The binder covered a largely helical patch on a response regulator transcription factor from Cytophagales, where alanine, isoleucine, leucine and threonine side chains lay flanked by glutamates.

The target sequence, possibly one domain of the protein, was: MIRTILADDHKLFCDGLERVLNDSGHFQVVQKFYNGQSLLEKMQAYNADLLIIDVEMPAINGFDAIKRIRLNNNTSKIVVLSMHEESVFSQEAFMLGADAYLNKSMESMQLIDSLLKTCQGAKLFPAASMTTKIESPFSEREQEILRLIASGKTSEQIAERLKISHLTVKAHRRNMMRKLNVNNAAELITKALEMGFLYRLSQ

The starting design, an 82-residue minibinder, was: NSDDEEEEAAERARRVLAQYEEVKSDYMRRGDPALNELMRRALLAARIAGALLRTGLAASREGRRAASELQELIDEYRRRNQ

On the binder's second helix, Leu44, Ile48, Leu52 and Thr55 lay along the target helix spanning Ala185 to Glu194, with Thr55 also reaching target Ala150 and Gly152. Binder Leu57, in the following loop, and Arg61 and Glu62, on the third helix, completed the interface. All structures and outcomes here were computed predictions, untested by experiment. Each variant was made from the best binder so far, called the working design, and compared with it.

## Thr55→Asn

As far as predicted binding went, Thr55→Asn was neutral. Threonine had rested against target Ala150, Gly152 and Ile189. Asparagine kept the Ile189 contact and hydrogen-bonded to the backbone of target Ile149, while binder Arg54 picked up target Ala150 and Ser151. The new contacts may simply have balanced the lost packing, and the change was not kept.

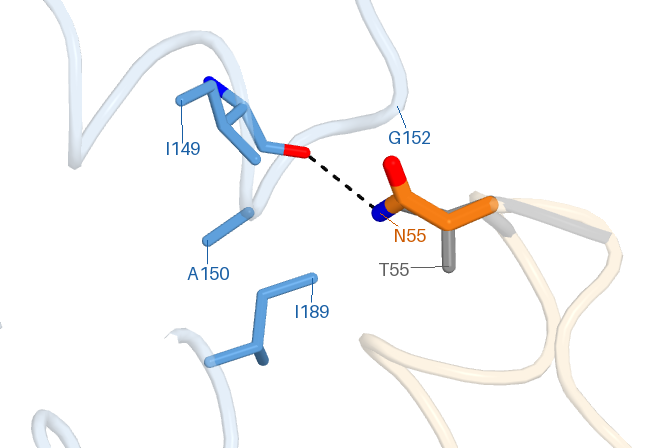
Thr55→Asn is shown with the old side chain in gray, the new one in orange, and target Ile149, Ala150, Gly152 and Ile189 in blue. Only one of the repeated predictions is pictured each time, with dashes for its possible hydrogen bonds; the text follows the consensus of the predictions, so the two can differ.

## Leu44→Asn

According to the structural model, Leu44→Asn greatly decreased binding. Leucine had packed against target Leu193 and Glu194, and with asparagine the binder could not be placed reliably. A short polar amide was probably a poor partner for the target's leucine.

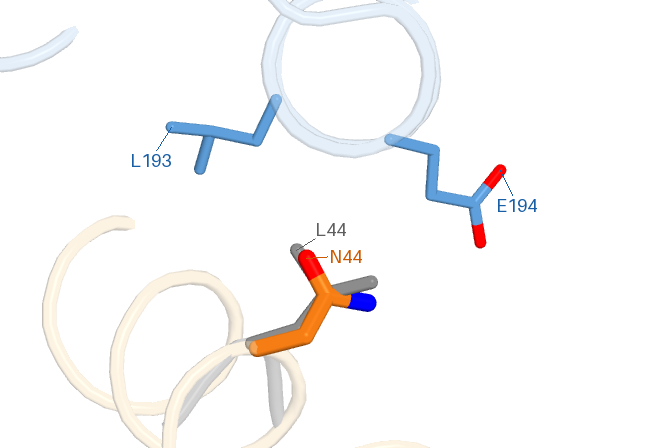
Leu44→Asn is overlaid on the earlier pose beside target Leu193 and Glu194.

## Leu44→Ala

Introduced into this binder, Leu44→Ala was a large setback for predicted binding. Again no dependable pose emerged. Alanine is nonpolar and favors helices, so the result suggested that position 44 also needed enough bulk to reach target Leu193.

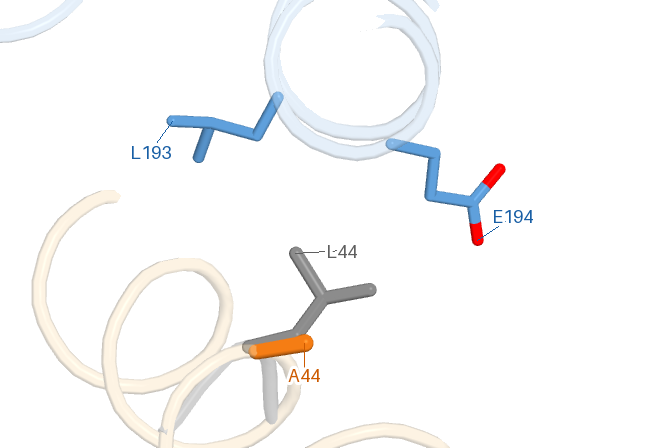
Leu44→Ala is superimposed on the earlier pose with target Leu193 and Glu194.

## Arg40→Leu

For the Arg40→Leu variant, the computed affinity declined sharply. Arginine, on the second helix, had only grazed target Glu86, yet the variant had no well-defined placement. So faint a contact did not explain the loss, although this peripheral site may have preferred a charged residue.

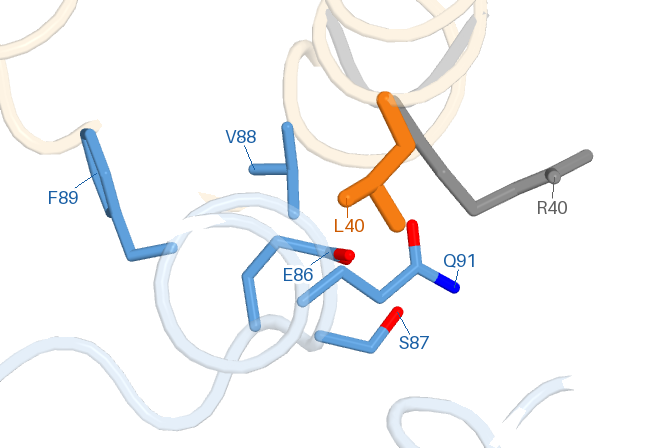
Arg40→Leu is laid onto the earlier pose near target Glu86, Ser87, Val88, Phe89 and Gln91.

## Leu52→Met

In terms of modelled binding, Leu52→Met was detrimental. Leucine had sat against target Ala186 and Ile189, whereas methionine left the binder's position uncertain. Both are hydrophobic, so the branched leucine perhaps fitted this spot better than a longer, more flexible chain.

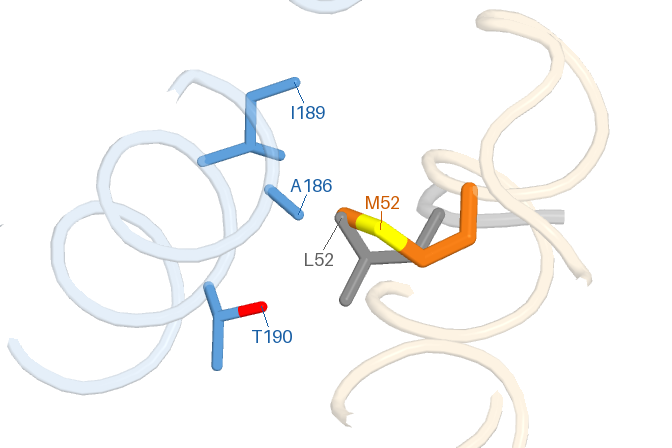
Leu52→Met is shown with target Ala186, Ile189 and Thr190.

## Leu43→Arg and Ile48→Leu

The model indicated that Leu43→Arg with Ile48→Leu strongly reduced binding. Binder Leu43 had made no consistent contact, while Ile48 had packed against target Thr190 and Leu193. The variant could not be docked with confidence. Either the added charge or the altered branching could have been responsible.

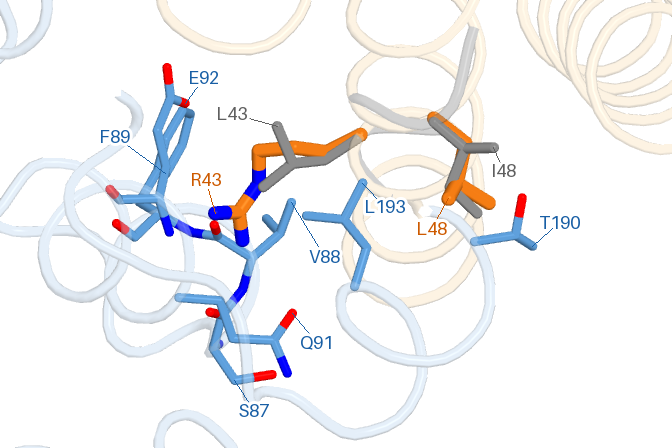
Leu43→Arg and Ile48→Leu are overlaid on the earlier pose with target residues including Ser87, Val88, Thr190 and Leu193.

## Ala51→Leu and Leu52→Glu

Made together, Ala51→Leu and Leu52→Glu were a setback for predicted binding. Binder Ala51 had lain just within reach of target Ala150, Ile189 and Leu193, with binder Leu52 against target Ala186 and Ile189. No reliable pose remained. Crowding at position 51 and a charge on nonpolar surface at position 52 were both plausible causes, and the starting sequence remained the working design.

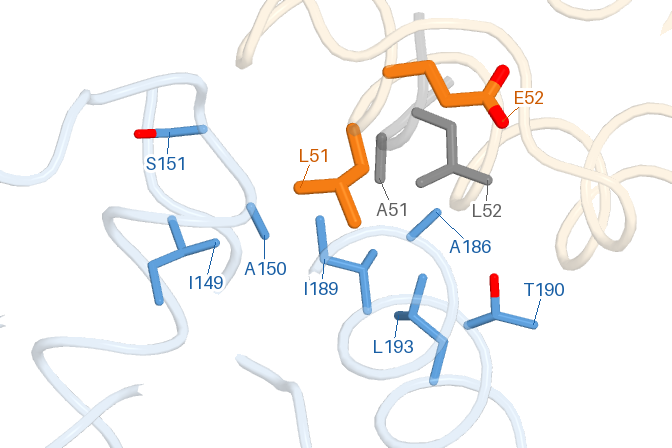
Ala51→Leu and Leu52→Glu are laid onto the earlier pose near target Ala150, Ala186, Ile189 and Leu193.

## Arg40→Glu

For the Arg40→Glu variant, the predicted affinity improved. Where arginine had merely brushed target Glu86, glutamate packed against target Ser87 and hydrogen-bonded to its backbone. The binder shifted, bringing Lys24 of its first helix onto target Val88, and its Met28 onto target Phe63 and Val88. A carboxylate can accept a hydrogen bond from a backbone amide, which may have anchored this second patch. The variant became the working design.

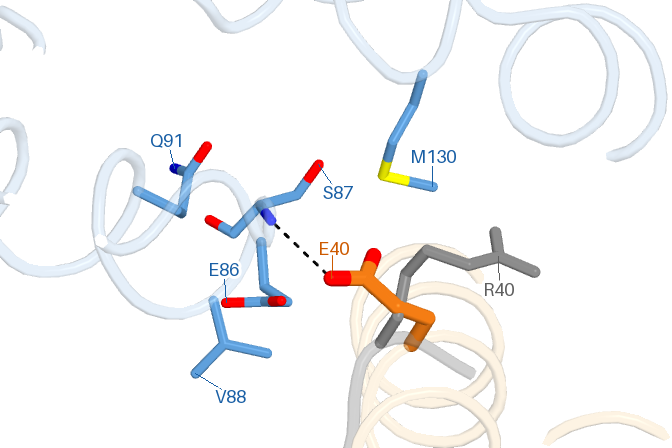
Arg40→Glu is shown with target Glu86, Ser87, Val88, Gln91 and Met130.

## Lys24→Asn and Ser60→Met

As far as computed binding went, Lys24→Asn with Ser60→Met was highly detrimental. Lysine had touched target Val88 and formed a salt bridge with target Glu92, while Ser60, in the binder's loop, had scarcely reached target Ala186. The variant's placement was unresolved. Losing the salt bridge may have mattered, but neither change was tested alone.

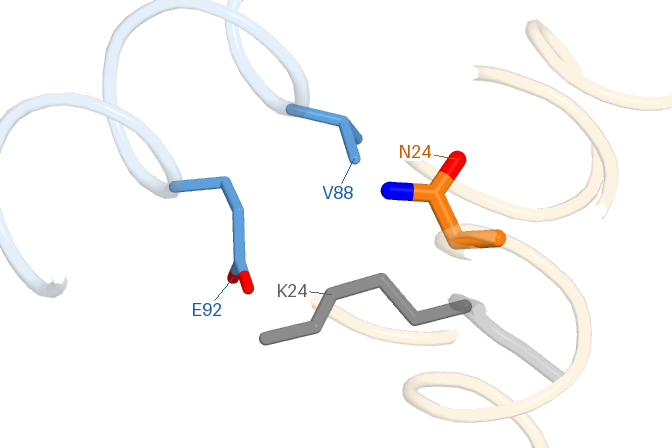
Lys24→Asn is overlaid on the earlier pose beside target Val88 and Glu92.

## Glu40→Ala

According to the model, Glu40→Ala greatly weakened binding. Alanine's methyl group could not reproduce the hydrogen bond to the backbone of target Ser87, and no trustworthy pose was found. This was consistent with glutamate holding the second patch in place.

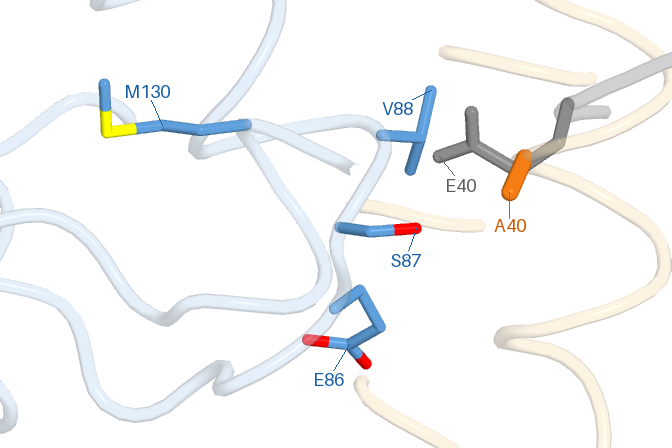
Glu40→Ala is shown with target Glu86, Ser87, Val88 and Met130.

## Met28→Leu

In this binder, Met28→Leu was a neutral change for predicted binding. Leucine met the same target residues as methionine, namely Phe63, Val88, Phe89 and Glu92. The site apparently did not distinguish between these similarly sized hydrophobic chains, and the working design kept methionine.

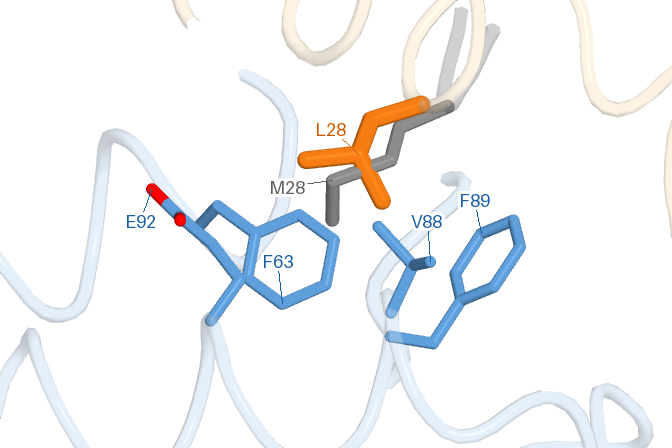
Met28→Leu is shown among target Phe63, Val88, Phe89 and Glu92.

## Glu40→Ser

With Glu40→Ser, the modelled affinity fell steeply. The bond to target Ser87 disappeared, and serine found no lasting partner. As the pose moved, binder Lys24 and Met28 left target Val88, and Met28 also left target Glu92. Taken with leucine and alanine, this suggested that position 40 favored a long, charged side chain, with glutamate ahead of arginine.

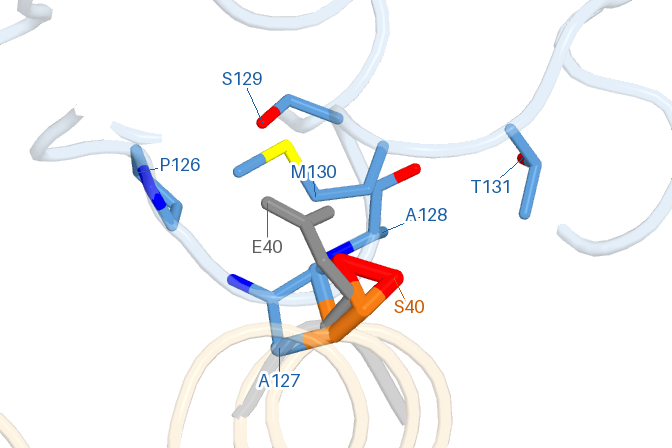
Glu40→Ser is shown with the old binder laid onto the new pose, near target Pro126 through Thr131.

## Arg54→Ala and Ser60→Phe

For predicted binding, Arg54→Ala with Ser60→Phe was unfavorable. Arginine had skimmed target Ala150, Ser151 and Gly152, and alanine still skimmed the last two. Phenylalanine packed against target Asn184 and Ala186, where serine had hardly made contact. The contacts therefore offered no clear explanation for the decline.

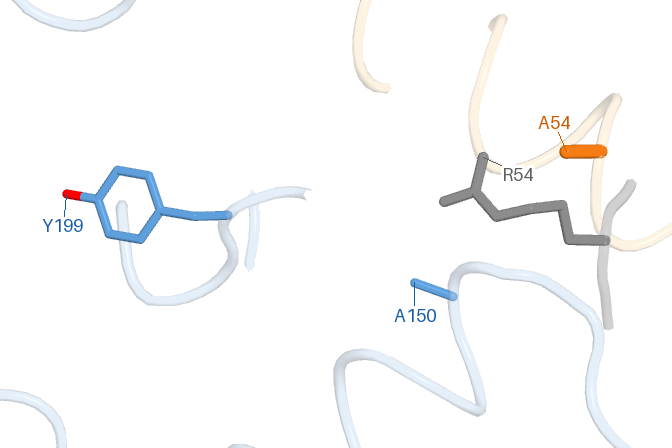
Arg54→Ala is shown with target Ala150 and Tyr199.

## Asn36→Met and Leu43→Met

In the structural model, Asn36→Met with Leu43→Met decreased binding. On the binder's second helix, position 36 traded a hydrogen bond to target Glu86 for packing against target His84, and position 43 slid from target Ser87 and Val88 to Val88 and Phe89. The shifted pose drew binder Lys24, Tyr27 and Met28 off target Val88. This disturbance of the second patch may have caused the decline, though it could not be assigned to either change.

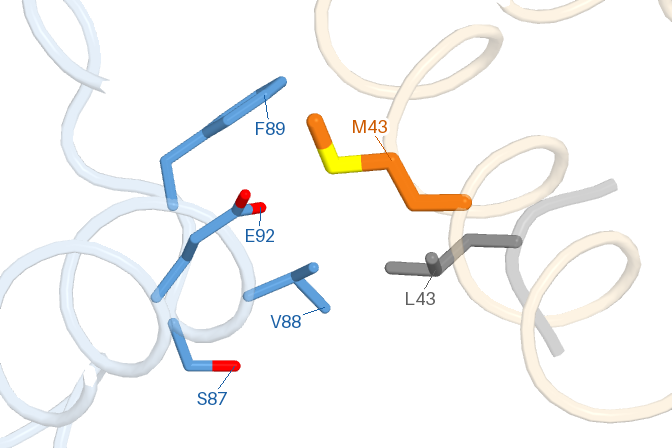
Leu43→Met is shown with target Ser87, Val88, Phe89 and Glu92.

## Arg47→Gln and Thr55→Asn

Introduced together, Arg47→Gln and Thr55→Asn were an improvement for predicted binding. Glutamine retained arginine's packing against target Leu193 and Tyr199. Asparagine again gave up target Ala150 and Gly152, kept Ile189 and hydrogen-bonded to the Ile149 backbone, while binder Ala51 settled onto target Ala150. Thr55→Asn alone had been neutral in the starting design, so the gain could have come from glutamine, from the pairing or from the altered background. Both changes entered the working design.

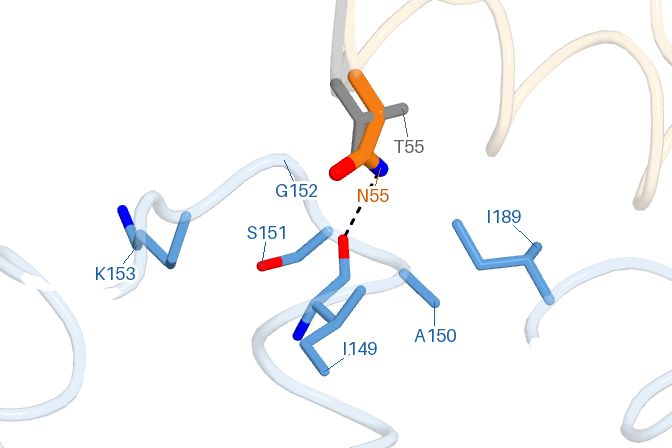
Thr55→Asn is shown with target Ile149 through Lys153 and Ile189.

## Met28→Lys

For the Met28→Lys variant, the computed affinity rose. Methionine had packed against target Phe63, Val88, Phe89 and Glu92, whereas lysine only brushed target Gln203. The binder moved, its Lys24 and Tyr27 left target Val88, and the salt bridge to target Glu92 broke, while binder Ile48 gained target Glu194. The contacts alone did not account for the gain. Unlike methionine or leucine, a charged residue may have disfavored the largely nonpolar second patch and let the binder sit better on the main helix. The change was carried forward.

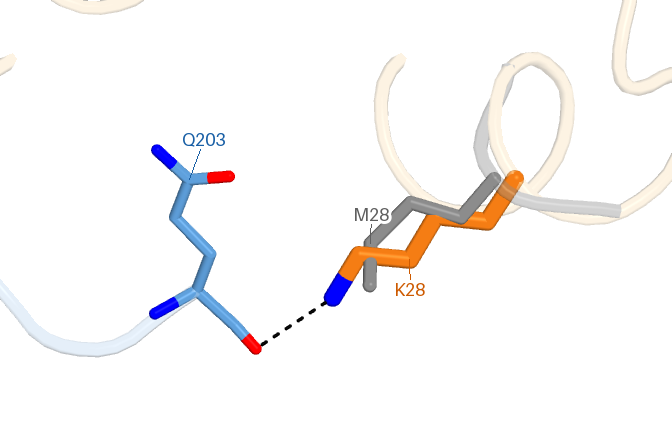
Met28→Lys is shown near target Gln203, with the old binder laid onto the new pose.

## Leu43→Ser and Glu62→Tyr

As far as modelled binding went, Leu43→Ser with Glu62→Tyr was detrimental. Serine lost leucine's packing against target Gln203 and only grazed target Glu86. Tyrosine kept glutamate's contacts with target Ala186, Glu187 and Thr190 and replaced a like-charge approach to Glu187 with a hydrogen bond, but binder Arg61 lost its salt bridge to that residue. These losses may have outweighed the relief of repulsion, although the two changes were not separated.

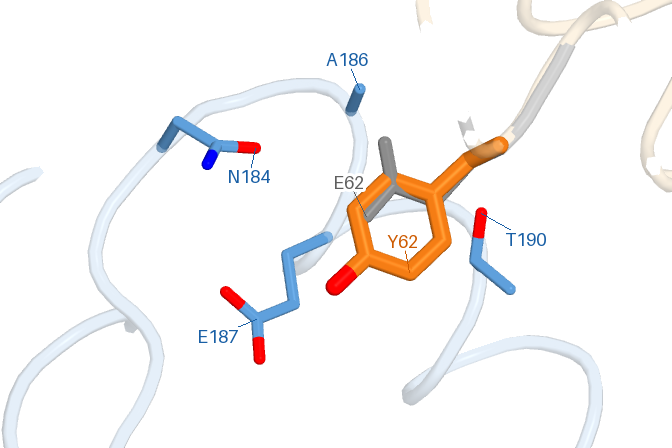
Glu62→Tyr is shown with target Asn184, Ala186, Glu187 and Thr190, the old binder superimposed on the new pose.

## Leu44→His

According to the structural model, Leu44→His greatly decreased binding. The packing against target Leu193 and Glu194 vanished, the binder shifted, and histidine made no persistent contact. Its polar ring, like asparagine and alanine before it, probably could not supply leucine's nonpolar bulk.

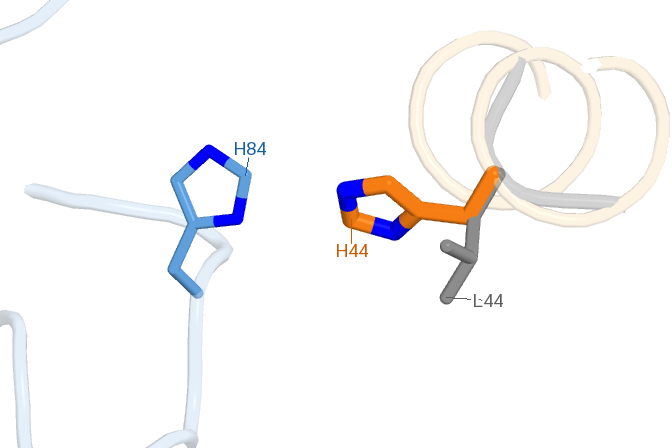
Leu44→His is shown near target His84, with the old binder laid onto the new pose.

## The best design and what the target favored

The best design carried Met28→Lys, Arg40→Glu, Arg47→Gln and Thr55→Asn. It was predicted to bind far better than the starting design, and its interface was modelled with confidence.

Its sequence was: NSDDEEEEAAERARRVLAQYEEVKSDYKRRGDPALNELMERALLAAQIAGALLRNGLAASREGRRAASELQELIDEYRRRNQ

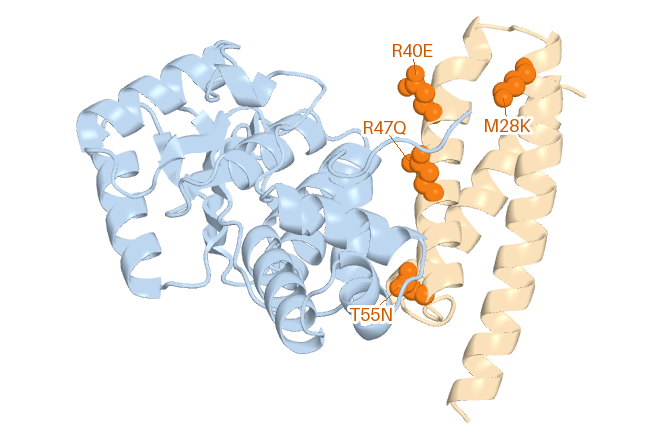
The final complex is shown with the target in pale blue, the binder in pale orange and the side chains that differ from the start as orange spheres.

The predictions favored a ridge of branched hydrophobic side chains on the binder's second helix: Leu44 against target Leu193 and Glu194, Ile48 against those residues and Thr190, and Leu52 against target Ala186 and Ile189. Binder Leu57 extended the ridge to target Ala185 and Ala186, while the small Ala51 fitted against target Ala150 and binder Leu43 met target Gln203. Polar residues lined the edges. Binder Arg54 and Asn55 hydrogen-bonded to the target backbone at Ala150 and Ile149, binder Gln47 lay on target Leu193, and binder Arg61 paired with target Glu187, with binder Glu62 packed alongside.

Outside this core, the predictions preferred lysine at binder position 28 and glutamate at position 40, although neither was a firm contact in the final pose. They disfavored small or polar residues at position 44, methionine at position 52, and leucine, alanine or serine at position 40. Bulk at positions 51 and 60, charge at position 52 and replacements at position 43 fared poorly only in pairs, so those warnings were less certain. Overall, the predictions favored close nonpolar packing on the main target helix, bordered by polar contacts, over a wider footprint.